The target is a sugar phosphate isomerase/epimerase from Halobacteria: MHTAIQLYTIRALERPLPELLEAVADTSLDGVEFAGLEGSDPAEVAATLERTGLEAVAAHAQREELEEDAEALTQTYATLGCDRIVLSWLDPEAFATHEAVEATADLLAGLGERVADAGGSFAYHNHDQEFTTLESGRDAFDVLFEHLEGEPVDIQLDAGWAVAAGRDPTALLERYGDRIDLLHLKDVDGDEPCGLGDGDLPLEACVDAARAADVEWLIYEYDNPADPAGALERDSAVMASLLE

The starting binder is a 126-residue nanobody (VHH): QVQLVESGGGPVEAGGSLRLSCAASGRLFRYYFLAWFRQAPGKEREFLSVLNWGGSSTSIADSVKGRFTMSRDPAKITVYLQMNGLKPEDTAVYYCAAVEFPRSSRYYDADAYDDWGQGTQVTVSS

The predicted pose of the binder on its target:
Amino acid sequence: MHTAIQLYTIRALERPLPELLEAVADTSLDGVEFAGLEGSDPAEVAATLERTGLEAVAAHAQREELEEDAEALTQTYATLGCDRIVLSWLDPEAFATHEAVEATADLLAGLGERVADAGGSFAYHNHDQEFTTLESGRDAFDVLFEHLEGEPVDIQLDAGWAVAAGRDPTALLERYGDRIDLLHLKDVDGDEPCGLGDGDLPLEACVDAARAADVEWLIYEYDNPADPAGALERDSAVMASLLE
Amino acid sequence: QVQLVESGGGPVEAGGSLRLSCAASGRLFRYYFLAWFRQAPGKEREFLSVLNWGGSSTSIADSVKGRFTMSRDPAKITVYLQMNGLKPEDTAVYYCAAVEFPRSSRYYDADAYDDWGQGTQVTVSS
């Protein structure tokens, strides 16, 4: 397994993306996950990745970006050596009923096919709304991925949001592990993001379950640290210690 | 953290229309959500609509679906609430609120929002 950071974690440094990459390169992390390019020149970003040796693991995208031009988006990230595109958000209405979940499955399958046709791979990233209990008594998450069986849609499991929803991330890794290459390690205290080890996430159990599931990347995210630079330094060291 | 300033409220006759604006100052990052709430006298704040700043998708409360529409202008860092077919029961103080996502499906809940405008009064006469 390798370690990365979701760059949204350090957005409040308000630095150009190449400078954020240099900050990550000073840690033990092996790669980064993008939250958009934020107006940076892709060629400059690519040069910085090459110089630092950081891997471009995946990119979060919004639904609207993918609907507008999934091919162009995929091709842009391909110039960075990034072939994994992740849809990061769908509204709670997408998971409110069995009918809504079926429509969501159709949407995701279509986006996954478009990304695959452009040479990439596609995953969906959960928050807590995917764990809505449907009228049948089943979680919307389970019904969704049942409908997506055989479709080009992988799971990026956010373990912190699963905990915030009252779900066991180790059970999810056991159940869905063959569809999970990317795991977000996000710690939460209740439903509030926090630094790794400060919350309710069973960190060691999640890493053991991820290893057993052949997860390729552990991706650190902390949504709103008061000290982004300090969080990067501290939690990158926690990430490294979890692998040893 | 962002500062939010609502405008466009005022008196309007029943059946009329108003367009509210909420201008944001400060950096709106990719996963900001902006919402409209209203509070009638003696009532709790009521969710009306929410928009993902990094995208174009919106959600709107059933109570106003078909009459109210939310939109944005990225160049002006502004969101709008277009209100049509106004009724006396729409009389309230209308608030703009903001929070960063991907935090939670709680975006219907006023307590999920970190930044609030001071509100703009809408008064619908019969």

The site is rich in acidic residues. The nanobody's CDR1 loop lies against the target's Y8, R11, E38 and E65, CDR2 reaches E64, D91 and E93, and CDR3 stretches across W89, P92, D128, D191 and E192. Numbering is sequential along each chain rather than by an antibody scheme.

All structures and outcomes here are computed predictions, unverified by experiment. Each design makes one replacement in the binder and is compared with the baseline, the best design up to that point.

## Tryptophan at 102

In CDR3, P102 rests against the target's H127. Would you expect P102->W to help the binder engage?

No, it should hinder engagement. The model finds no convincing way to dock this design. Proline is compact and restricts the backbone, so tryptophan may both crowd the site and loosen the loop.

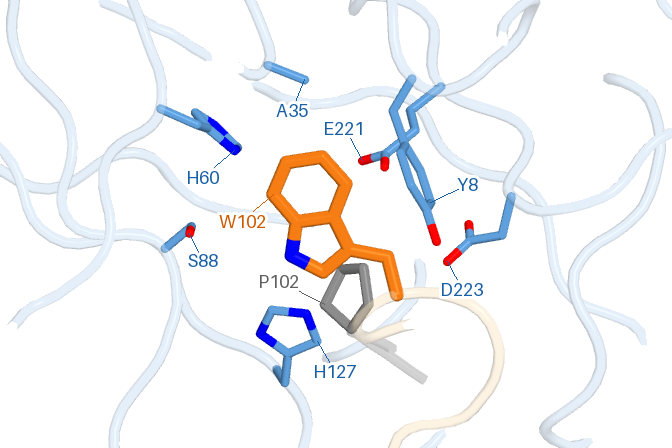
P102->W near the target's Y8, H60, S88 and H127, with the old side chain gray, the new one orange and target residues blue. Throughout, dashed lines are the polar contacts of just the one model drawn; a bond that most other predictions lack is treated as absent in the text.

## Isoleucine at 107

Y107, also in CDR3, lies against the target's W89 and P92 and hydrogen bonds to E93. Does Y107->I strengthen the binder's hold?

Yes, predicted binding is stronger. I107 keeps only the contact with P92, so the bond to E93 is evidently dispensable. A compact, branched hydrocarbon may fit the proline ring better than tyrosine does. Y107->I joins the baseline.

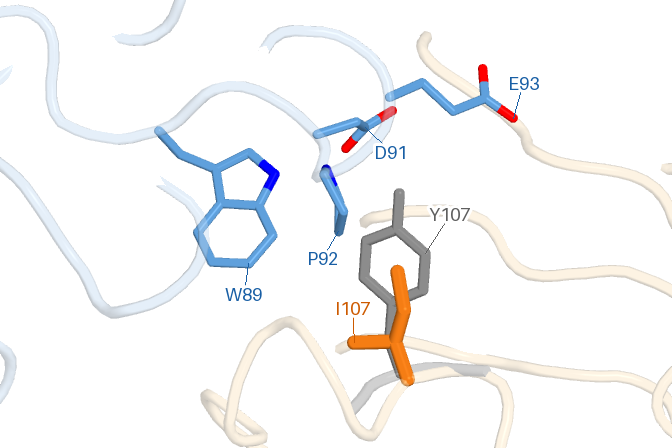
Y107->I beside the target's W89, D91, P92 and E93.

## Phenylalanine at 31

Y31 in CDR1 nestles against the target's Y8, Q62 and S88, with hydrogen bonds from its backbone to Y8 and its hydroxyl to S88. Is it true that Y31->F would impair recognition?

No, predicted recognition holds steady. F31 preserves the packing and the backbone bond but loses the bond to S88, while the binder's R103 gains a salt bridge to E192. The hydroxyl seems to add little. With no clear gain, the baseline keeps tyrosine.

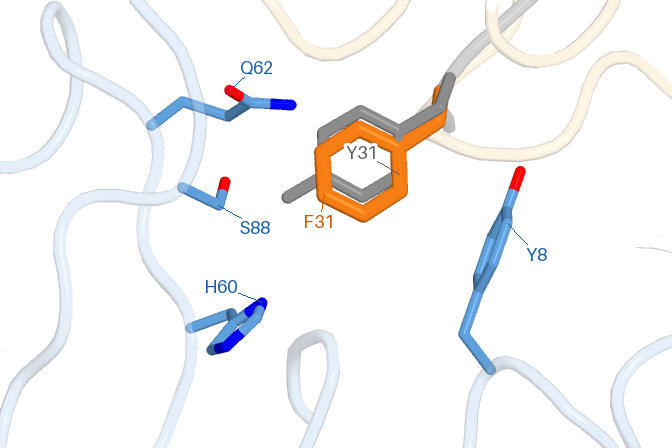
Y31->F among the target's Y8, H60, Q62 and S88.

## Isoleucine at 55

G55 in CDR2 just grazes the target's Q62 and E64. Were the binder to carry G55->I, how would it fare?

Far worse than the baseline, by prediction, with no reliable docked arrangement. Glycine fits tight spaces and adopts backbone angles that branched residues resist, and either property could matter here.

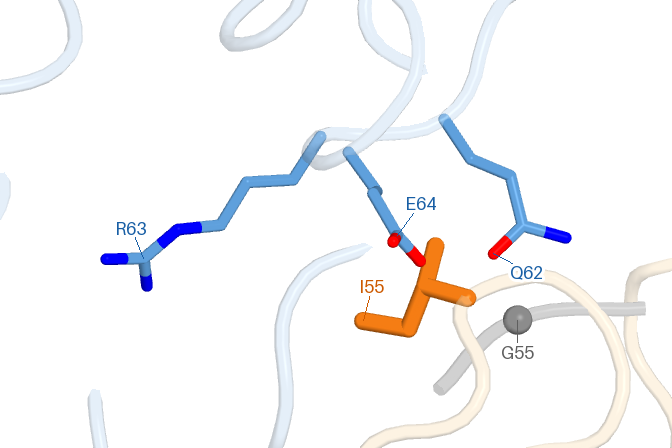
G55->I next to the target's Q62, R63 and E64.

## Alanine at 56

In the baseline, neighboring S56 makes only glancing contact with the target's E64. Is the S56->A design predicted to bind more strongly?

No, it appears comparable. Alanine brushes E64 just as lightly, and the binder's R72 picks up a salt bridge to that glutamate. The serine hydroxyl probably contributes little in this setting. The baseline is unchanged.

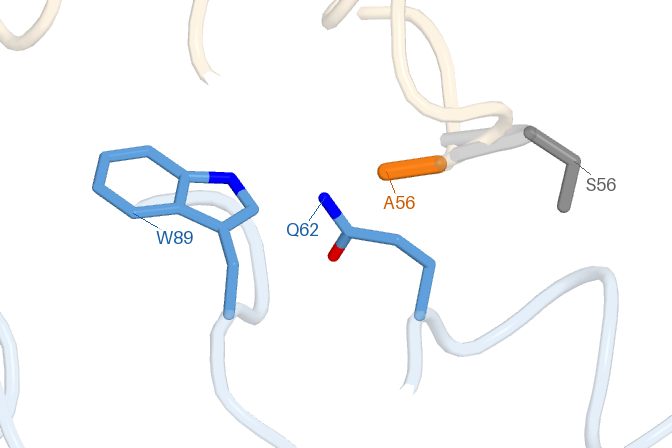
S56->A with the target's Q62 and W89, the old binder overlaid on the new pose.

## Leucine at 31

Back in CDR1, Y31 contacts the target's Y8, Q62 and S88. Is binding diminished in the Y31->L design?

Yes, predicted binding is diminished. Leucine retains the packing and backbone bond with Y8 but no longer reaches Q62 or S88. Since phenylalanine keeps that packing and fares as well as tyrosine, the broad aromatic ring looks like the useful feature.

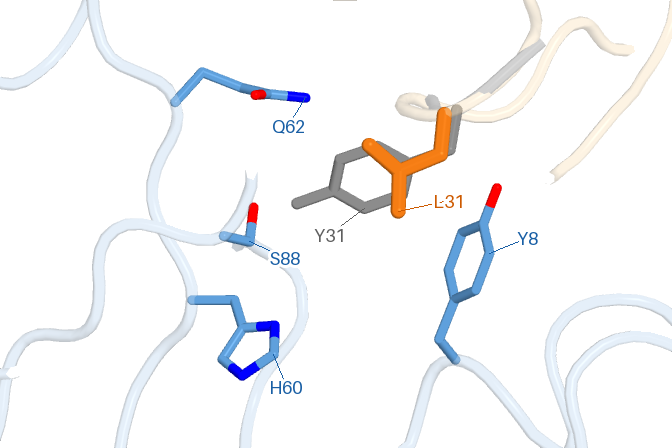
Y31->L among the target's Y8, H60, Q62 and S88.

## Tryptophan at 100

E100 in CDR3 hydrogen bonds to the target's Y8 and forms a salt bridge with R11. Would you expect E100->W to help engagement?

No, engagement seems unaffected in the model, although the binder shifts. W100 leans on Y8 and bonds through its backbone to Q62. The binder's F29 trades Y8 and R11 for E38, and its R30 pairs with E68. The new contacts apparently offset the lost ones, and the baseline keeps glutamate.

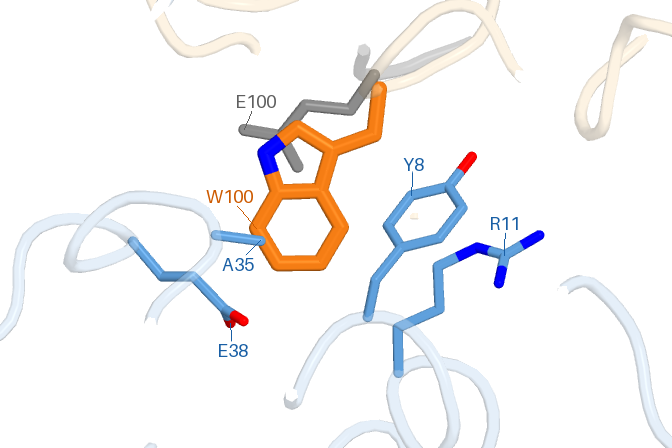
E100->W with the target's Y8, R11, A35 and E38, the old binder overlaid on the new pose.

## Lysine at 104

S104 in CDR3 sits against the target's W89 and Q129, hydrogen bonding to both D128 and Q129. Does S104->K strengthen the hold?

No, binding is predicted to weaken. Lysine gives up those interactions and merely rests against D191. A positive charge might seem suited to this acidic surface, but the long side chain probably cannot reproduce serine's close-range bonds.

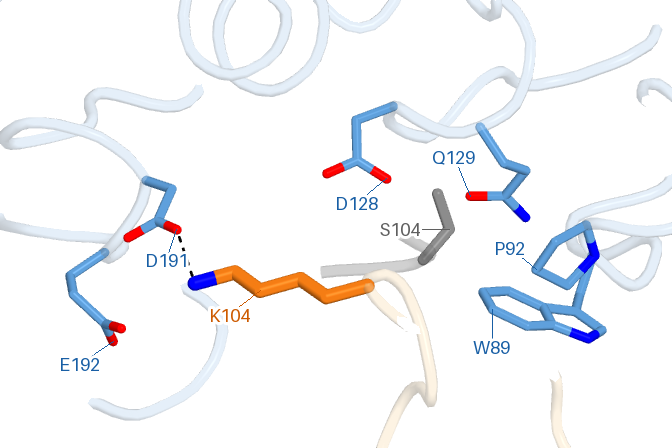
S104->K near the target's W89, D128, Q129, D191 and E192.

## Threonine at 52

N52 in CDR2 hydrogen bonds to the target's Q62. Is it true that N52->T would impair recognition?

No, recognition is predicted to improve. Threonine keeps the bond to Q62 and adds packing against W89, plausibly because it offers both a hydroxyl and a methyl group. The binder's S56 also gains a backbone bond to Q62, while its S104 exchanges a bond to D128 for one to W89. N52->T is carried forward alongside Y107->I.

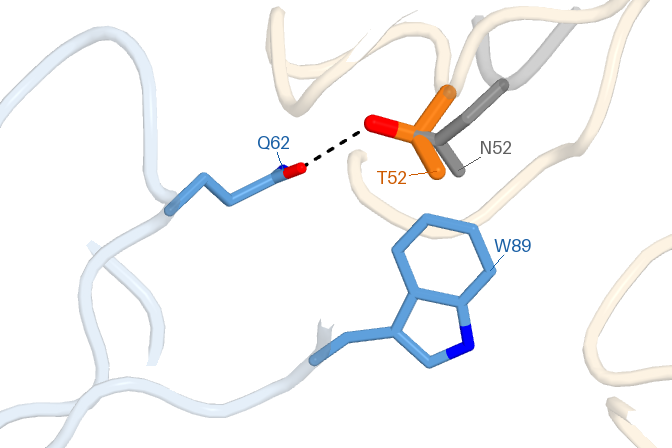
N52->T beside the target's Q62 and W89.

## Lysine at 32

Y32 in CDR1 only skims the target's Y8. How would a binder carrying Y32->K fare against the baseline?

Likely far worse, and the model cannot place it with confidence. No contacts are available to explain this, though a long, positively charged side chain may be unwelcome near the target's R11.

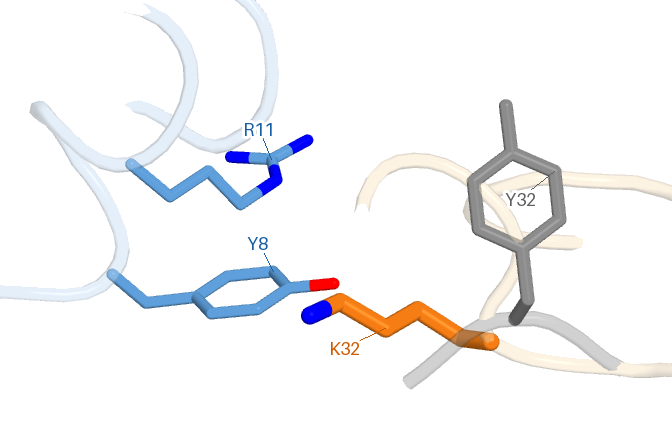
Y32->K near the target's Y8 and R11, the variant overlaid on the earlier design's pose.

## Threonine at 54

G54 in CDR2 makes faint contact with the target's Q62. Is the G54->T design predicted to bind more strongly?

No, it appears to bind more weakly. T54 forms its own hydrogen bond to Q62, but the binder's T52 and S56 lose theirs, and Y31 loses its backbone bond to Y8. Salt bridges gained with the target's D191 and E192 do not make up the difference. The added side chain probably disturbs how the loop sits around Q62.

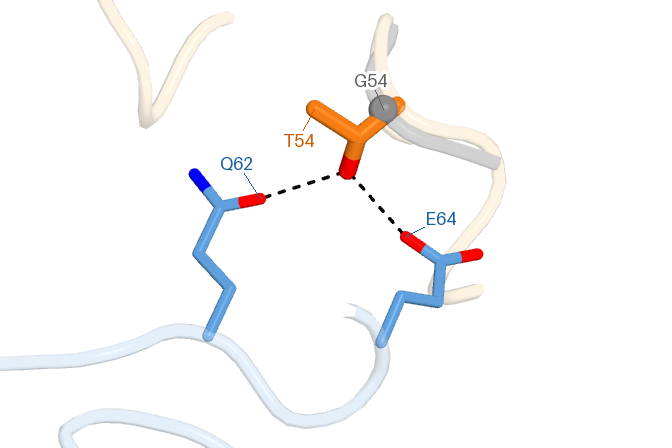
G54->T with the target's Q62 and E64, the old binder overlaid on the new pose.

## Phenylalanine at 100

The baseline's E100 still links to the target's Y8 and R11. Is binding diminished in the E100->F design?

Yes, the model predicts weaker binding. The binder shifts, with F100 contacting Q62 and Y31 moving toward E64, E65 and E68. Its F29 leaves Y8 and R11, and R30 loses its salt bridge to E65. Both aromatic replacements at 100 displace CDR1. Tryptophan may compensate better because it packs against Y8, though it was tried on an earlier baseline.

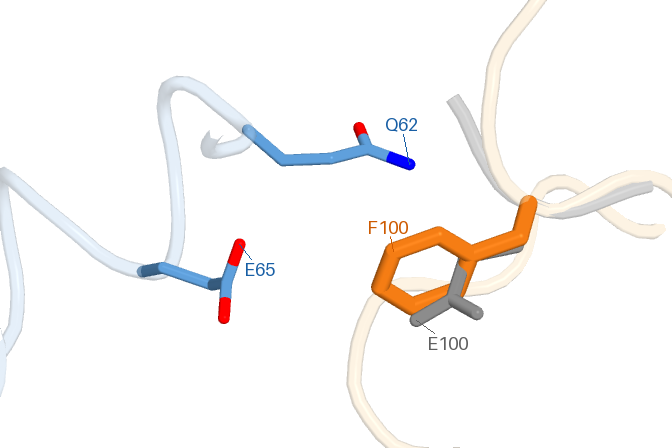
E100->F with the target's Q62 and E65, the old binder overlaid on the new pose.

## Glutamate at 59

S59 in CDR2 hydrogen bonds to the target's D91. Would you expect S59->E to help engagement?

No, it should hinder engagement severely. The bond to D91 disappears and the new carboxylate sits close to the target's E93, so repulsion is the likely cause. The disruption spreads: the binder's T52 loses Q62 and W89, and Y31 loses its backbone bond to Y8.

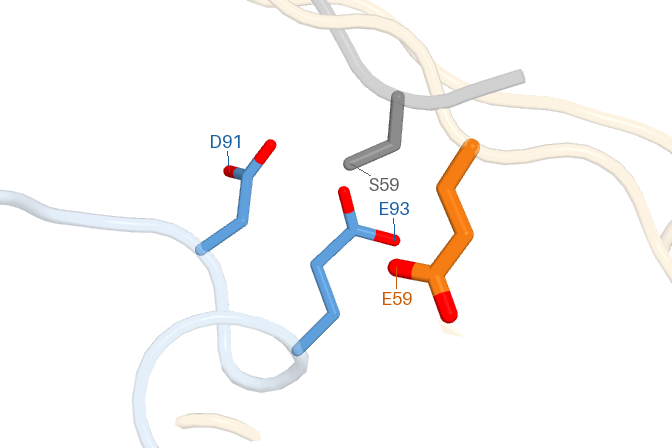
S59->E facing the target's D91 and E93.

## Asparagine at 105

S105 in CDR3 hydrogen bonds to the target's D128 through both backbone and side chain. Does S105->N strengthen the hold?

No, predicted binding is much weaker. Asparagine hardly reaches D128, and the binder shifts, breaking Y31's bonds to the target's Y8 and S88. Although also polar, asparagine is longer and probably cannot match the geometry with which serine grips the carboxylate.

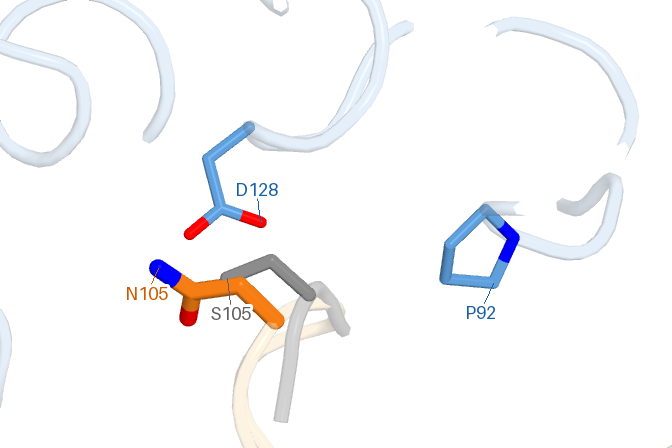
S105->N near the target's P92 and D128.

## Asparagine at 108

Y108 in CDR3 rests on the target's P92. Is it true that Y108->N would impair recognition?

Yes, the predicted loss is large. N108 makes no consistent contact, and the binder moves. Other CDR3 residues find new partners, but F29 and Y31 lose interactions with the target's Y8. Aromatic rings pack well against proline, and this pairing may help hold the whole binder in position.

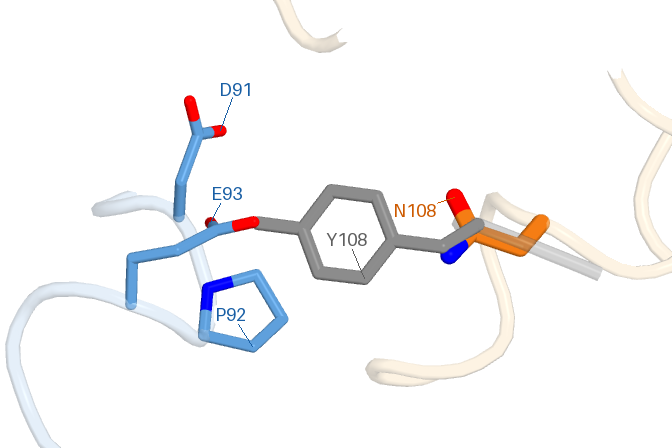
Y108->N near the target's D91, P92 and E93.

## Serine at 32

The baseline's Y32 remains in marginal contact with the target's Y8. Were the binder to carry Y32->S, how would it fare?

Likely better than the baseline. S32 forms a backbone hydrogen bond to Y8, as does the binder's E100. Its R30 settles against G36, and G55 bonds to Q62, while S56 loses its bonds to Q62 and T52 leaves W89. A small, neutral side chain may let the backbone approach Y8 more closely than tyrosine or lysine allows. Y32->S joins the baseline.

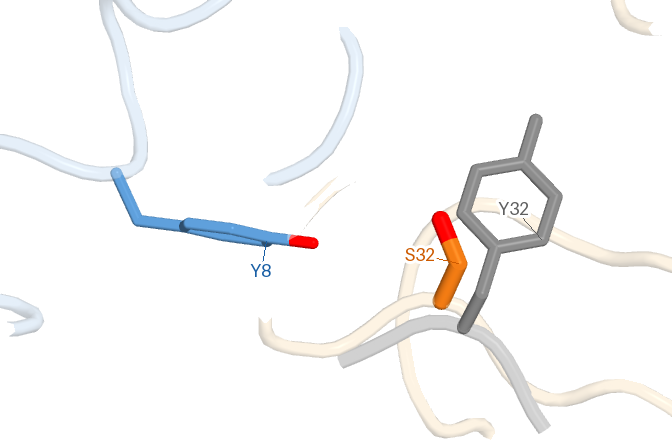
Y32->S beside the target's Y8.

## Phenylalanine at 102

In this baseline, P102 lies against the target's W89. Is the P102->F design predicted to bind more strongly?

No, it appears to bind more weakly. F102 leaves W89 and only brushes W161. The binder shifts, pulling F29 off the target's Y8 and R30 off A35 and G36, and bringing its own D62 near the like-charged E93. As with tryptophan, a large ring seems a poor substitute for proline's compact, constrained shape.

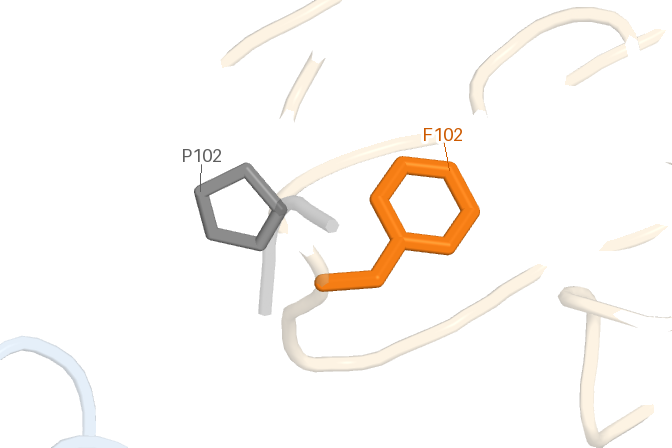
P102->F with the old binder overlaid on the new pose and no target residue close enough to be drawn.

## What this target wants

The best design carries Y32->S + N52->T + Y107->I. It is predicted to bind far better than the starting nanobody, with a confidently modelled interface.

Its sequence is: QVQLVESGGGPVEAGGSLRLSCAASGRLFRYSFLAWFRQAPGKEREFLSVLTWGGSSTSIADSVKGRFTMSRDPAKITVYLQMNGLKPEDTAVYYCAAVEFPRSSRIYDADAYDDWGQGTQVTVSS

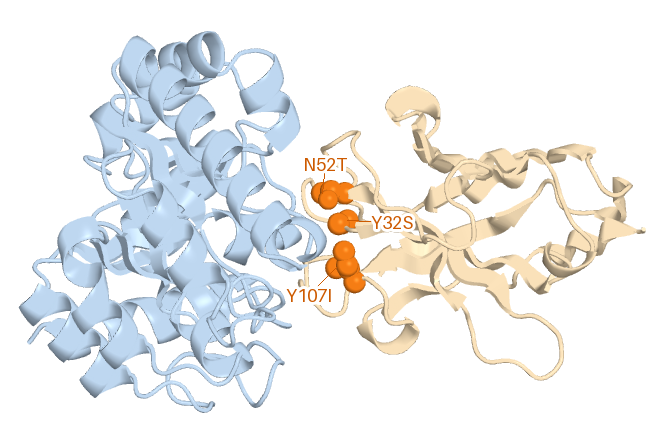
The whole final complex, with the target pale blue, the binder pale orange and side chains that differ from the start shown as orange spheres.

Around the target's Y8, the predictions favor an aromatic ring at binder position 31 and a small serine at 32, with both backbones bonding to Y8. E100 bridges to the target's R11, and neither aromatic replacement improves on it. In CDR2, they favor threonine at 52 and glycines at 54 and 55, near the target's Q62.

In CDR3, the predictions favor proline at 102, isoleucine at 107 and tyrosine at 108 against the target's W89 and P92, with serines at 104 and 105 bonding to D128. The binder's F29 and F101 add packing, and its R30, R103 and R106 pair with the target's E65, E192 and D191, although none of these is tested by replacement.

The predictions argue against bulk at binder positions 54, 55 and 102, longer side chains at 104 and 105, lysine at 32, a small polar residue at 108, and negative charge at 59, which faces the target's D91 and E93.